The target is protein LURP-one-related 8 from Pooideae.

Target sequence: MVMAEPEETPRSQRPLAGGCAVAGDPSQPAAATPRRLTVWCKSLVFRGDGYTVFDDADGRMVFRVDNYGVGPGSMALMDHAGRVLLTVRRRQRKMLSLMPETWEVYNGDVDDDSNSNDGHGEPHLMMRATKDLGRSNCTASVHAVDEPQLYRLSWSRREEFSRIYRHSSTGDETLIAEVRRKRGGPEKATLLGKDVLSLVVQPGMDLAITMAMLMISNSYR

Starting minibinder sequence: MSEEYIILAIEREDGSYFLLIAEAEDGDNFYPIEVPAEELEEKLDKMLDIAEKSDLSPAEIIEEVEQ

Predicted starting complex, target first:
């Protein structure tokens, strides 16, 4: 280790030169750029539904999604090596019910249900989402340290997009992810089929949770 | 076993592409090649032609396309 750094010189005093008397200055700039991913909806080739997700920066697989679950509406989001990161489960859907569909997203593989729930409530529940009746929207609540973080998942079949907004404490919404089919480019781009989507995620957002939200919204498109 | 393939293209923000190929029976194992935009049609055509006419592995197909 270099001895470093010279010095912590102004550090100790650091701050204060002055201006920084503020504890908890969160001036941690998000130096990272948005993540751009390509999502292939596997319905064209495999016998079941699923997704494969690639990082546009290096072409490498980031996620696999497989519906080897128990029953309809359950999917496992996995890393590139097949380790289950999240389980996305549709709850209690009744065809004749007017109640909105709900979704639960659990940390890890819930095939260990007797153990993965840790028995006492929802220790592994990461997110719950509810489809808004009569709208192309879901409202999602993601567990966080102090209070749940709220999101709105929105999509349009006609305009072929899906968007995820995060609610701030001030009531404003910030767009944190968007999915669309890219248009334009070489004529052969149309050979990629409608099942290939572009996903853009703003810096700082957990990619796995974002993908789970899109799996939920894409189930309605 | 290698006679059916899945071929995808990823358009990058700068306009270049990754072409990806996998065996259909093993659609979780894609092999990428980076392709400038001006070469996409040529490389995609070549990849499709090789895939239709041969039993080469995805890696061998990539090697042929890169020639």
């Amino acid at each position: 280790m270099v001895m470093a750094e010279p010095e912590e010189t102004p550090r100790s005093q650091r701050p204060l030169a002055g201006g920084c008397a503020v504890a908890g200055d969160p001036s941690q700039p998000a130096a990272a750029t948005p993540r751009r991913l390509t999502v292939w909806c596997k319905s064209l080739v495999f016998r079941g539904d699923g997704y494969t997700v690639f990082d546009d920066a290096d072409g490498r697989m980031v996620f696999r999604v497989d519906n080897y679950g128990v029953g309809p509406g359950s999917m496992a989001l996995m890393d590139h090596a097949g380790r289950v990161l999240l389980t996305v489960r549709r709850r209690q859907r009744k065809m004749l019910s007017l109640m909105p569909e709900t979704w639960e997203v659990y940390n890890g593989d819930v095939d260990d249900d007797s153990n993965s729930n840790d028995g006492h409530g929802e220790p592994h529940l990461m997110m719950r989402a509810t489809k808004d009746l009569g709208r192309s929207n879901c409202t999602a609540s993601v567990h966080a340290v102090d209070e749940p973080q709220l999101y709105r998942l929105s999509w349009s079949r006609r305009e072929e997009f899906s968007r995820i907004y995060r609610h701030s404490s001030t009531g404003d919404e910030t767009l944190i992810a968007e999915v669309r089919r890219k248009r334009g480019g070489p004529e052969k781009a149309t050979l990629l089929g409608k099942d290939v989507l572009s996903l853009v995620v703003q810096p700082g957002m957990d990619l796995a949770i974002t993908m789970a939200m899109l799996m939920i919204s894409n189930s309605y498109r | 076993m290698s006679e059916e393939y899945i071929i995808l293209a990823i358009e990058r923000e700068d306009g270049s592409y990754f072409l990806l190929i996998a065996e259909a029976e093993d659609g979780d194992n894609f092999y990428p090649i980076e392709v400038p935009a001006e070469e996409l049609e040529e490389k995609l055509d070549k990849m499709l032609d090789i895939a239709e006419k041969s039993d080469l592995s995805p890696a061998e197909i990539i090697e042929e396309v890169e020639q």

All structures and outcomes here are computed predictions, plausible but not confirmed by measurement.

## Candidate 1: Phe18→Ile

The Phe18→Ile swap seems to help predicted binding a great deal. On the binder's second strand, Phe18 lies against a target loop at Ala57, Asp58 and Gly59. Ile18 keeps Asp58 and Gly59, and the binder settles into a shifted position. A compact, branched side chain probably fits this loop better than an aromatic ring does. This becomes the best design so far.

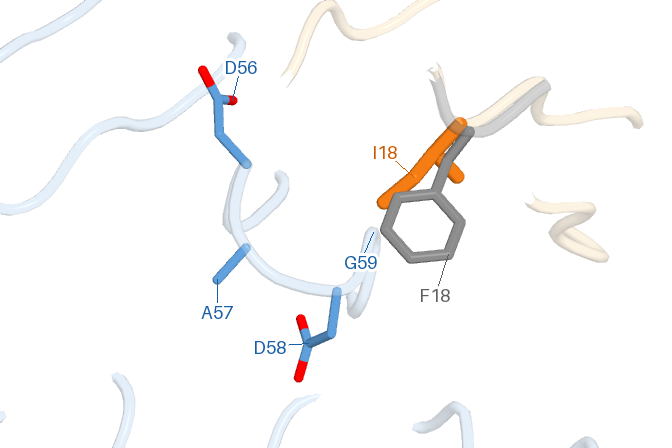
Phe18→Ile beside target Asp56, Ala57, Asp58 and Gly59, with the old side chain gray, the new one orange and target residues blue. In every panel, a dashed line is a polar contact in that particular model; the text counts only contacts that most of the models share.

## Candidate 2: Ile18→Tyr

With Ile18→Tyr, predicted binding deteriorates sharply versus the best design so far. Ile18 rests on target Asp58 and Gly59, whereas the tyrosine version cannot be placed reliably on the target. Tyrosine brings back a ring much like the original phenylalanine, which supports the idea that aromatic bulk fits poorly here. Ile18 stays.

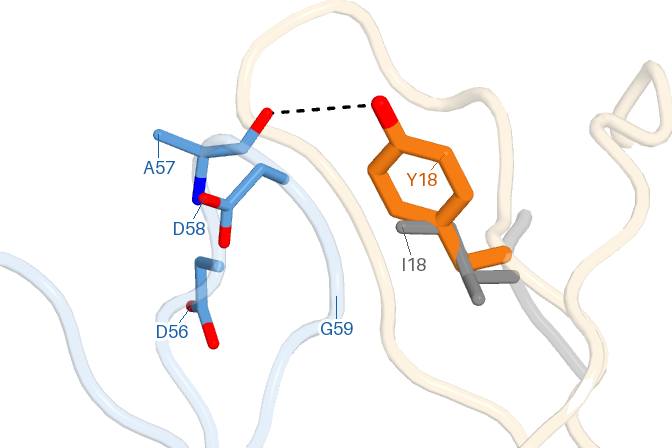
Ile18→Tyr with the target loop from Asp56 to Gly59.

## Candidate 3: Phe30→Leu

When Phe30→Leu is modelled, the complex is strongly destabilized. Phe30 reaches from a binder loop to target Trp40 and Phe54, and with leucine there is no convincing bound arrangement. Leucine is still hydrophobic, so the likely loss is the broad, flat ring that packs well against other aromatics. Phe30 is kept.

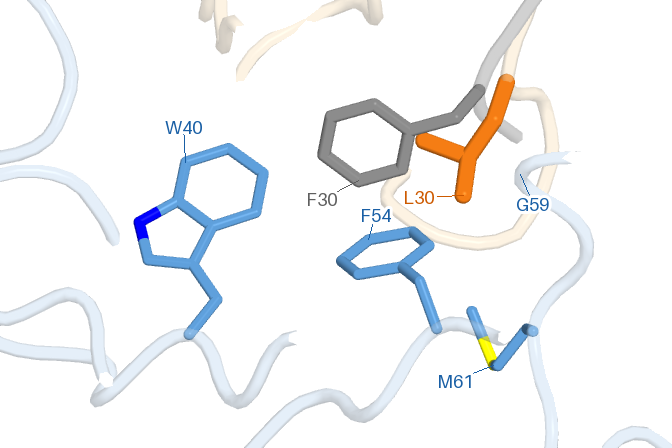
Phe30→Leu with target Trp40, Phe54, Gly59 and Met61.

## Candidate 4: Asp28→Asn

Think of Asp28→Asn as a neutral swap for predicted binding. The binder's loop residue Asp28 touches target Arg64 and forms a salt bridge with it. Asparagine, similar in shape but uncharged, keeps the touch and gives up the bridge. That charge pair apparently adds little, but removing it gains nothing, so Asp28 remains.

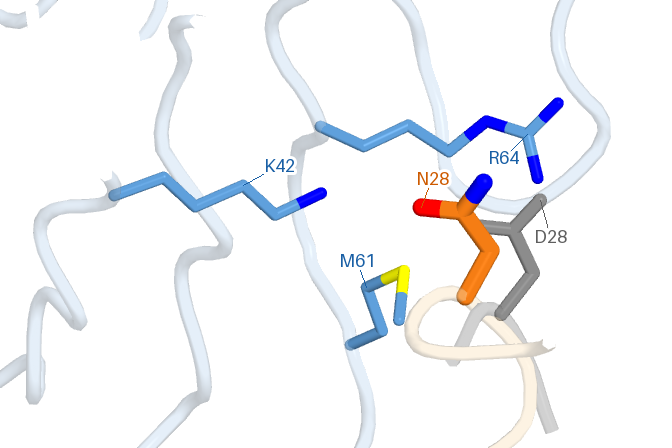
Asp28→Asn with target Lys42, Met61 and Arg64.

## Candidate 5: Asp45→Tyr

With Asp45→Tyr in place, binding is predicted to be weaker than for the best design so far. Asp45, on the binder's first helix, makes a salt bridge with target Lys188. Tyr45 finds no lasting partner, and the binder moves. The neutral ring seemingly offers nothing to replace the attraction to lysine, and the swap is dropped.

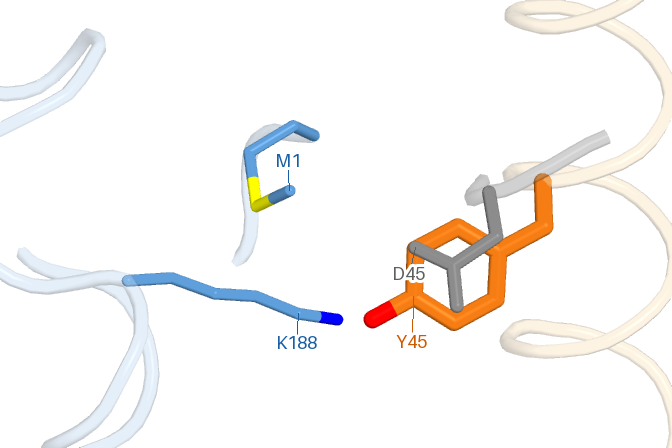
Asp45→Tyr with target Met1 and Lys188.

## Candidate 6: Leu44→Pro

In the Leu44→Pro mutant, computed binding is greatly diminished. Leu44 extends from the binder's first helix onto target Lys188, Ala189 and Leu192, while the proline variant yields no dependable complex. Proline lacks the backbone NH that helical hydrogen bonding needs, so it may distort the helix as well as remove leucine's packing. Leu44 stays.

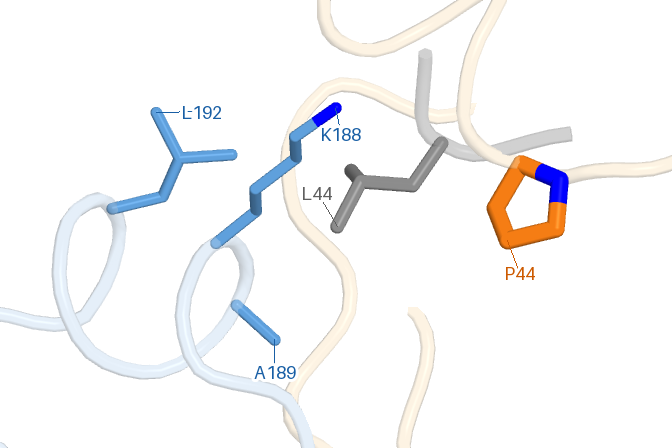
Leu44→Pro overlaid on the earlier design's pose, with target Lys188, Ala189 and Leu192.

## Candidate 7: Leu20→Gly

The Leu20→Gly swap seems to hurt predicted binding badly. Leu20, on the binder's second strand, covers target Phe54 and Gly59. With glycine, the binder's placement becomes uncertain. Deleting the side chain probably leaves a gap over Phe54, and glycine's flexibility may also loosen the strand. The design keeps Leu20.

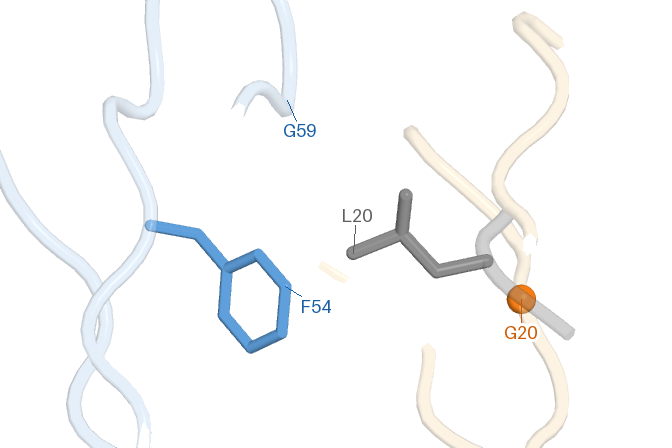
Leu20→Gly with target Phe54 and Gly59.

## Candidate 8: Tyr17→Phe

After Tyr17→Phe, modelled binding holds steady versus the best design so far. Tyr17, also on the binder's second strand, leans on target Pro186. Without the hydroxyl, Phe17 makes no persistent contact, and the binder repositions. That touch on Pro186 therefore looks dispensable, though Tyr17 stays since nothing is gained.

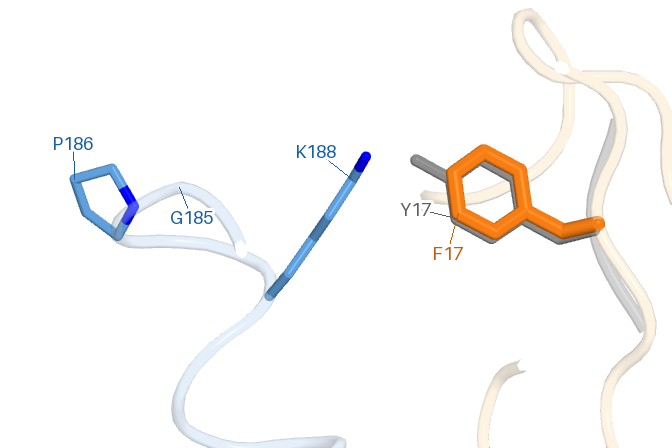
Tyr17→Phe with target Gly185, Pro186 and Lys188.

## Candidate 9: Glu13→Tyr

Modelling Glu13→Tyr gives a less stable complex. From a binder loop, Glu13 both lies along target Arg36 and forms a salt bridge with it. Tyr13 still lies along the arginine, but the charge pairing disappears and the binder shifts. Since packing survives, the negative charge is probably the useful part. Glu13 is retained.

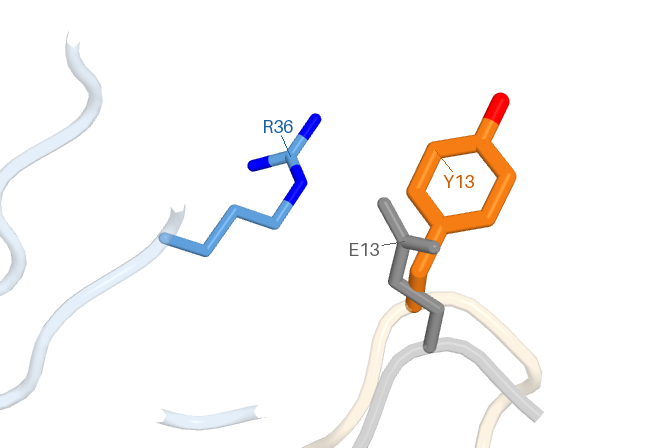
Glu13→Tyr with target Arg36.

## Candidate 10: Ile18→Val

Think of Ile18→Val as a downgrade to predicted binding. The binder's Ile18 spans target Asp58 and Gly59, while valine, one carbon smaller, reaches only Gly59 in a shifted complex. Taken with phenylalanine and tyrosine, this suggests a narrow size window, in which rings are too bulky and valine is too short. Ile18 stays.

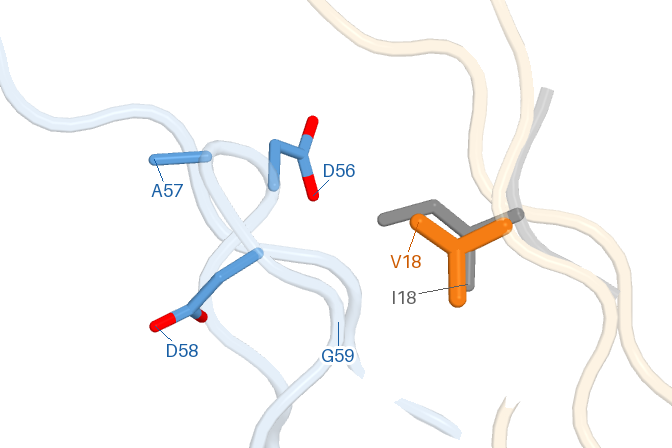
Ile18→Val with target Asp56, Ala57, Asp58 and Gly59.

## Candidate 11: Ile7→Phe

With Ile7→Phe in place, expected binding is about the same as for the best design so far. Either side chain reaches from the binder's first strand to target Leu192. There appears to be room for a ring here, but the added bulk finds no new partner. The swap is not carried forward.

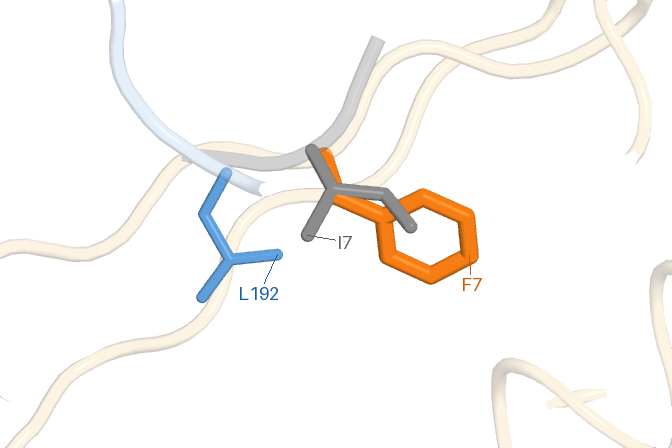
Ile7→Phe with target Leu192.

## Candidate 12: Pro32→Arg

In the Pro32→Arg mutant, predicted binding is enhanced. Pro32, on the binder's third strand, touches target Gln13. With arginine the binder shifts, and the new residue hydrogen bonds to the backbone of target Asp58 while lying against Gly59 and Arg60. This puts positive charge near the positive Arg60, but the new interactions apparently outweigh the repulsion. Losing proline may also suit the strand. Arg32 joins Ile18 in the best design so far.

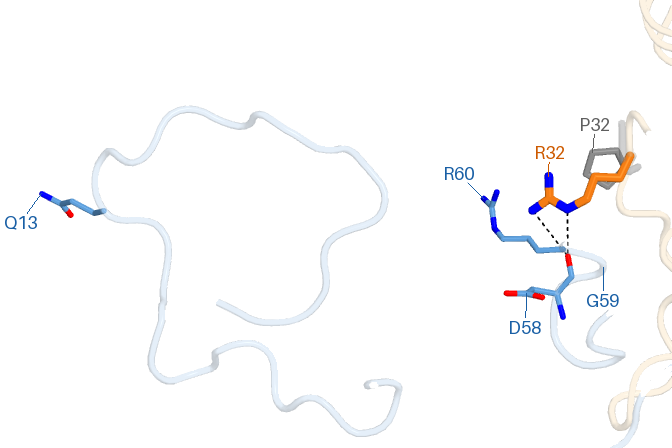
Pro32→Arg with target Gln13, Asp58, Gly59 and Arg60.

## Candidate 13: Ile6→Val

The Ile6→Val swap seems to do next to nothing to predicted binding. On the binder's first strand, both residues meet target Trp40. Elsewhere, binder Leu8 loses touch with Trp40, and binder Arg32 no longer rests on target Gly59 and Arg60. The contacts don't explain why those losses cost so little. Ile6 is kept.

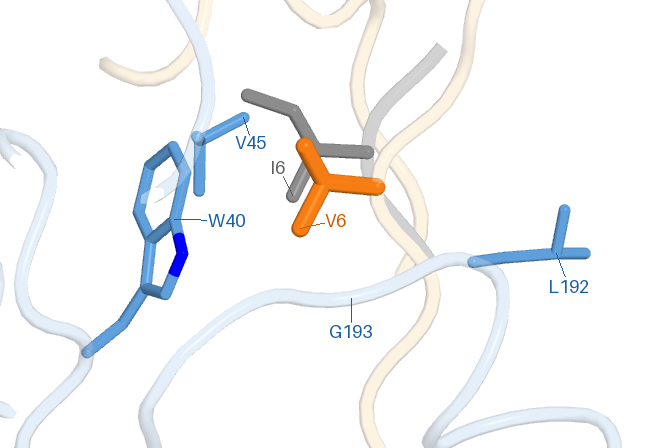
Ile6→Val with target Trp40, Val45, Leu192 and Gly193.

## Candidate 14: Arg32→Tyr

With Arg32→Tyr, computed binding falls far below the best design so far. The binder's Arg32 holds the backbone of target Asp58 and lies over Gly59 and Arg60, whereas tyrosine gives no trustworthy complex. Losing the hydrogen bond may not be the whole story, since proline also lacks it. A rigid, bulky ring may fit poorly where flexible arginine can adapt. Arg32 stays.

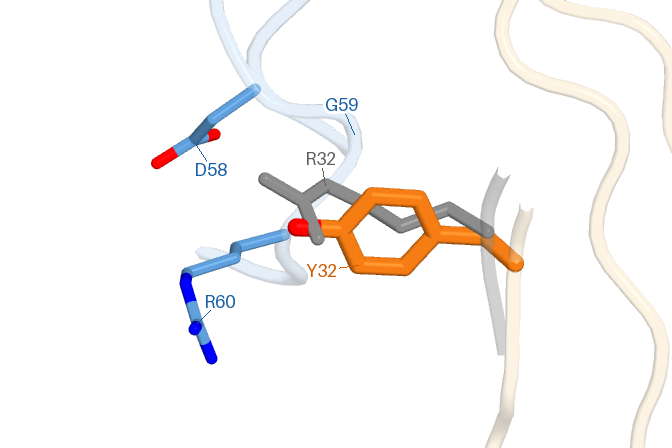
Arg32→Tyr with target Asp58, Gly59 and Arg60.

## Candidate 15: Leu44→Ile

When Leu44→Ile is modelled, the stability of the complex is essentially unaffected. In the best design so far, binder Leu44 sits against target Pro186, while Ile44 meets Lys188, Ala189 and Leu192. Set beside the proline result, this suggests that a hydrophobic side chain on an intact helix matters more than its exact branching. Leu44 remains.

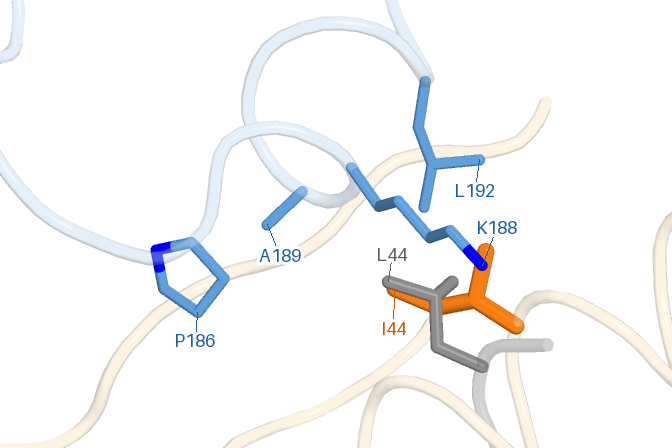
Leu44→Ile with target Pro186, Lys188, Ala189 and Leu192.

## Candidate 16: Gly27→Thr

Think of Gly27→Thr as an upgrade to predicted binding. Gly27, in a binder loop, has no side chain and no consistent contact with the target. Thr27 reaches target Trp40, which binder Ile6, Leu8 and Phe30 also touch. Threonine probably covers more of that large ring, and it may make the loop less floppy. Thr27 is carried forward with Ile18 and Arg32.

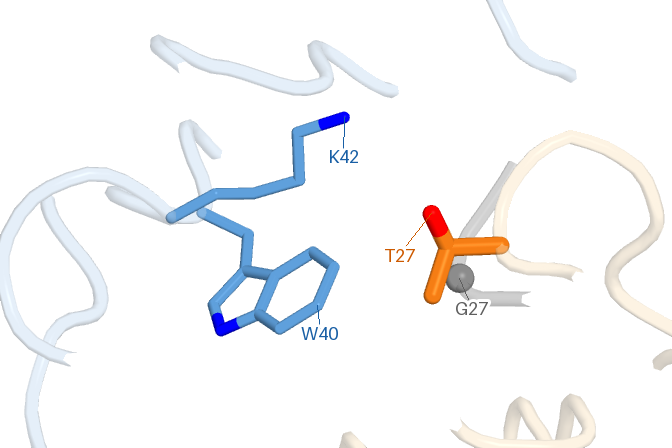
Gly27→Thr with target Trp40 and Lys42.

## Candidate 17: Leu8→Ile

With Leu8→Ile in place, modelled binding roughly matches the best design so far. Leu8, on the binder's first strand, touches both target Trp40 and Phe54. Ile8 keeps only Trp40, while binder Ile6 picks up target Leu192. The loss and the gain may offset each other, and Leu8 stays.

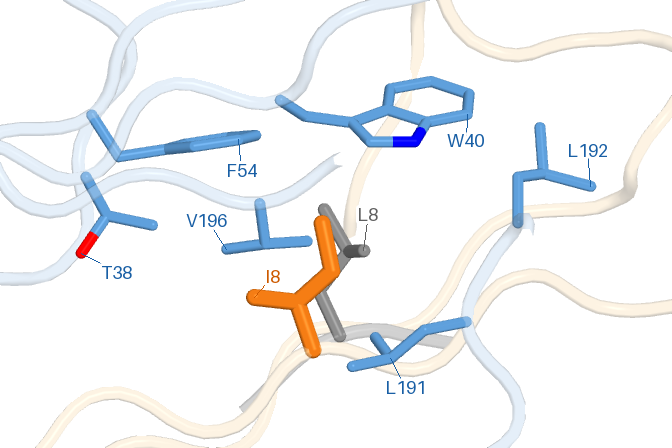
Leu8→Ile with target residues including Trp40, Phe54 and Leu192.

## Candidate 18: Asp28→Asn

With Asp28→Asn, now next to Thr27, predicted binding is preserved. The binder's loop residue still lies against target Arg64 and trades its salt bridge for a hydrogen bond, while binder Leu44 loses contact with target Lys188. Once again a neutral polar group seems to serve about as well as the charge. Asp28 is kept.

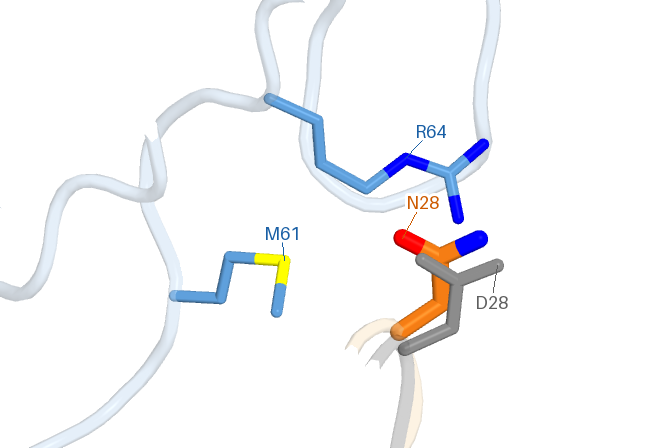
Asp28→Asn with target Met61 and Arg64.

## The resulting design

The best design overall combines Phe18→Ile, Pro32→Arg and Gly27→Thr. It is predicted to bind far better than the starting design, and its interface is modelled with confidence.

Final sequence: MSEEYIILAIEREDGSYILLIAEAEDTDNFYRIEVPAEELEEKLDKMLDIAEKSDLSPAEIIEEVEQ

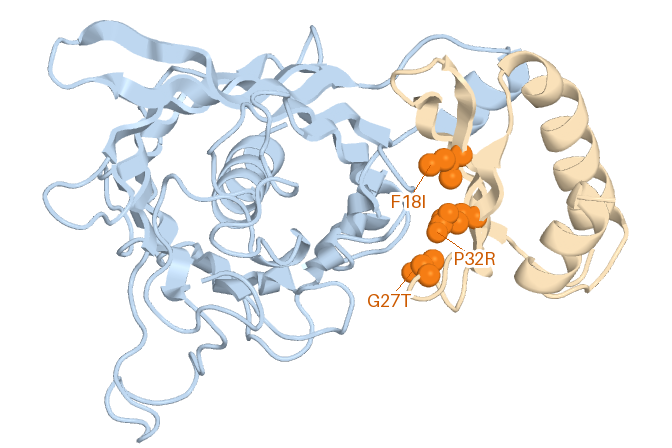
The whole final complex, with the target pale blue, the binder pale orange and side chains that differ from the start as orange spheres.

## What this target wants

The predictions favor hydrophobic cover over target Trp40 and Phe54, supplied by binder Ile6, Leu8, Ile10, Leu20, Thr27 and Phe30. They prefer an aromatic ring to leucine at position 30, and leucine at 20 and threonine at 27 to glycine. Small aliphatic changes at 6 and 8 are tolerated.

Along the target loop from Asp58 to Arg60, the favored binder residues are a medium, branched isoleucine at 18 and a long, hydrogen-bonding arginine at 32. Near target Leu192, binder positions 7 and 44 each accept another hydrophobic shape.

The predictions also favor acidic residues at binder positions 13 and 45, facing target Arg36 and Lys188, although tyrosine is the only alternative tried at either. Opposite target Arg64, position 28 does about as well with a neutral amide.

The swaps they argue against are aromatic rings at 18, tyrosine at 32 or in place of those acids, shortening Ile18, shrinking Leu20 or Phe30, and proline in the helix at 44.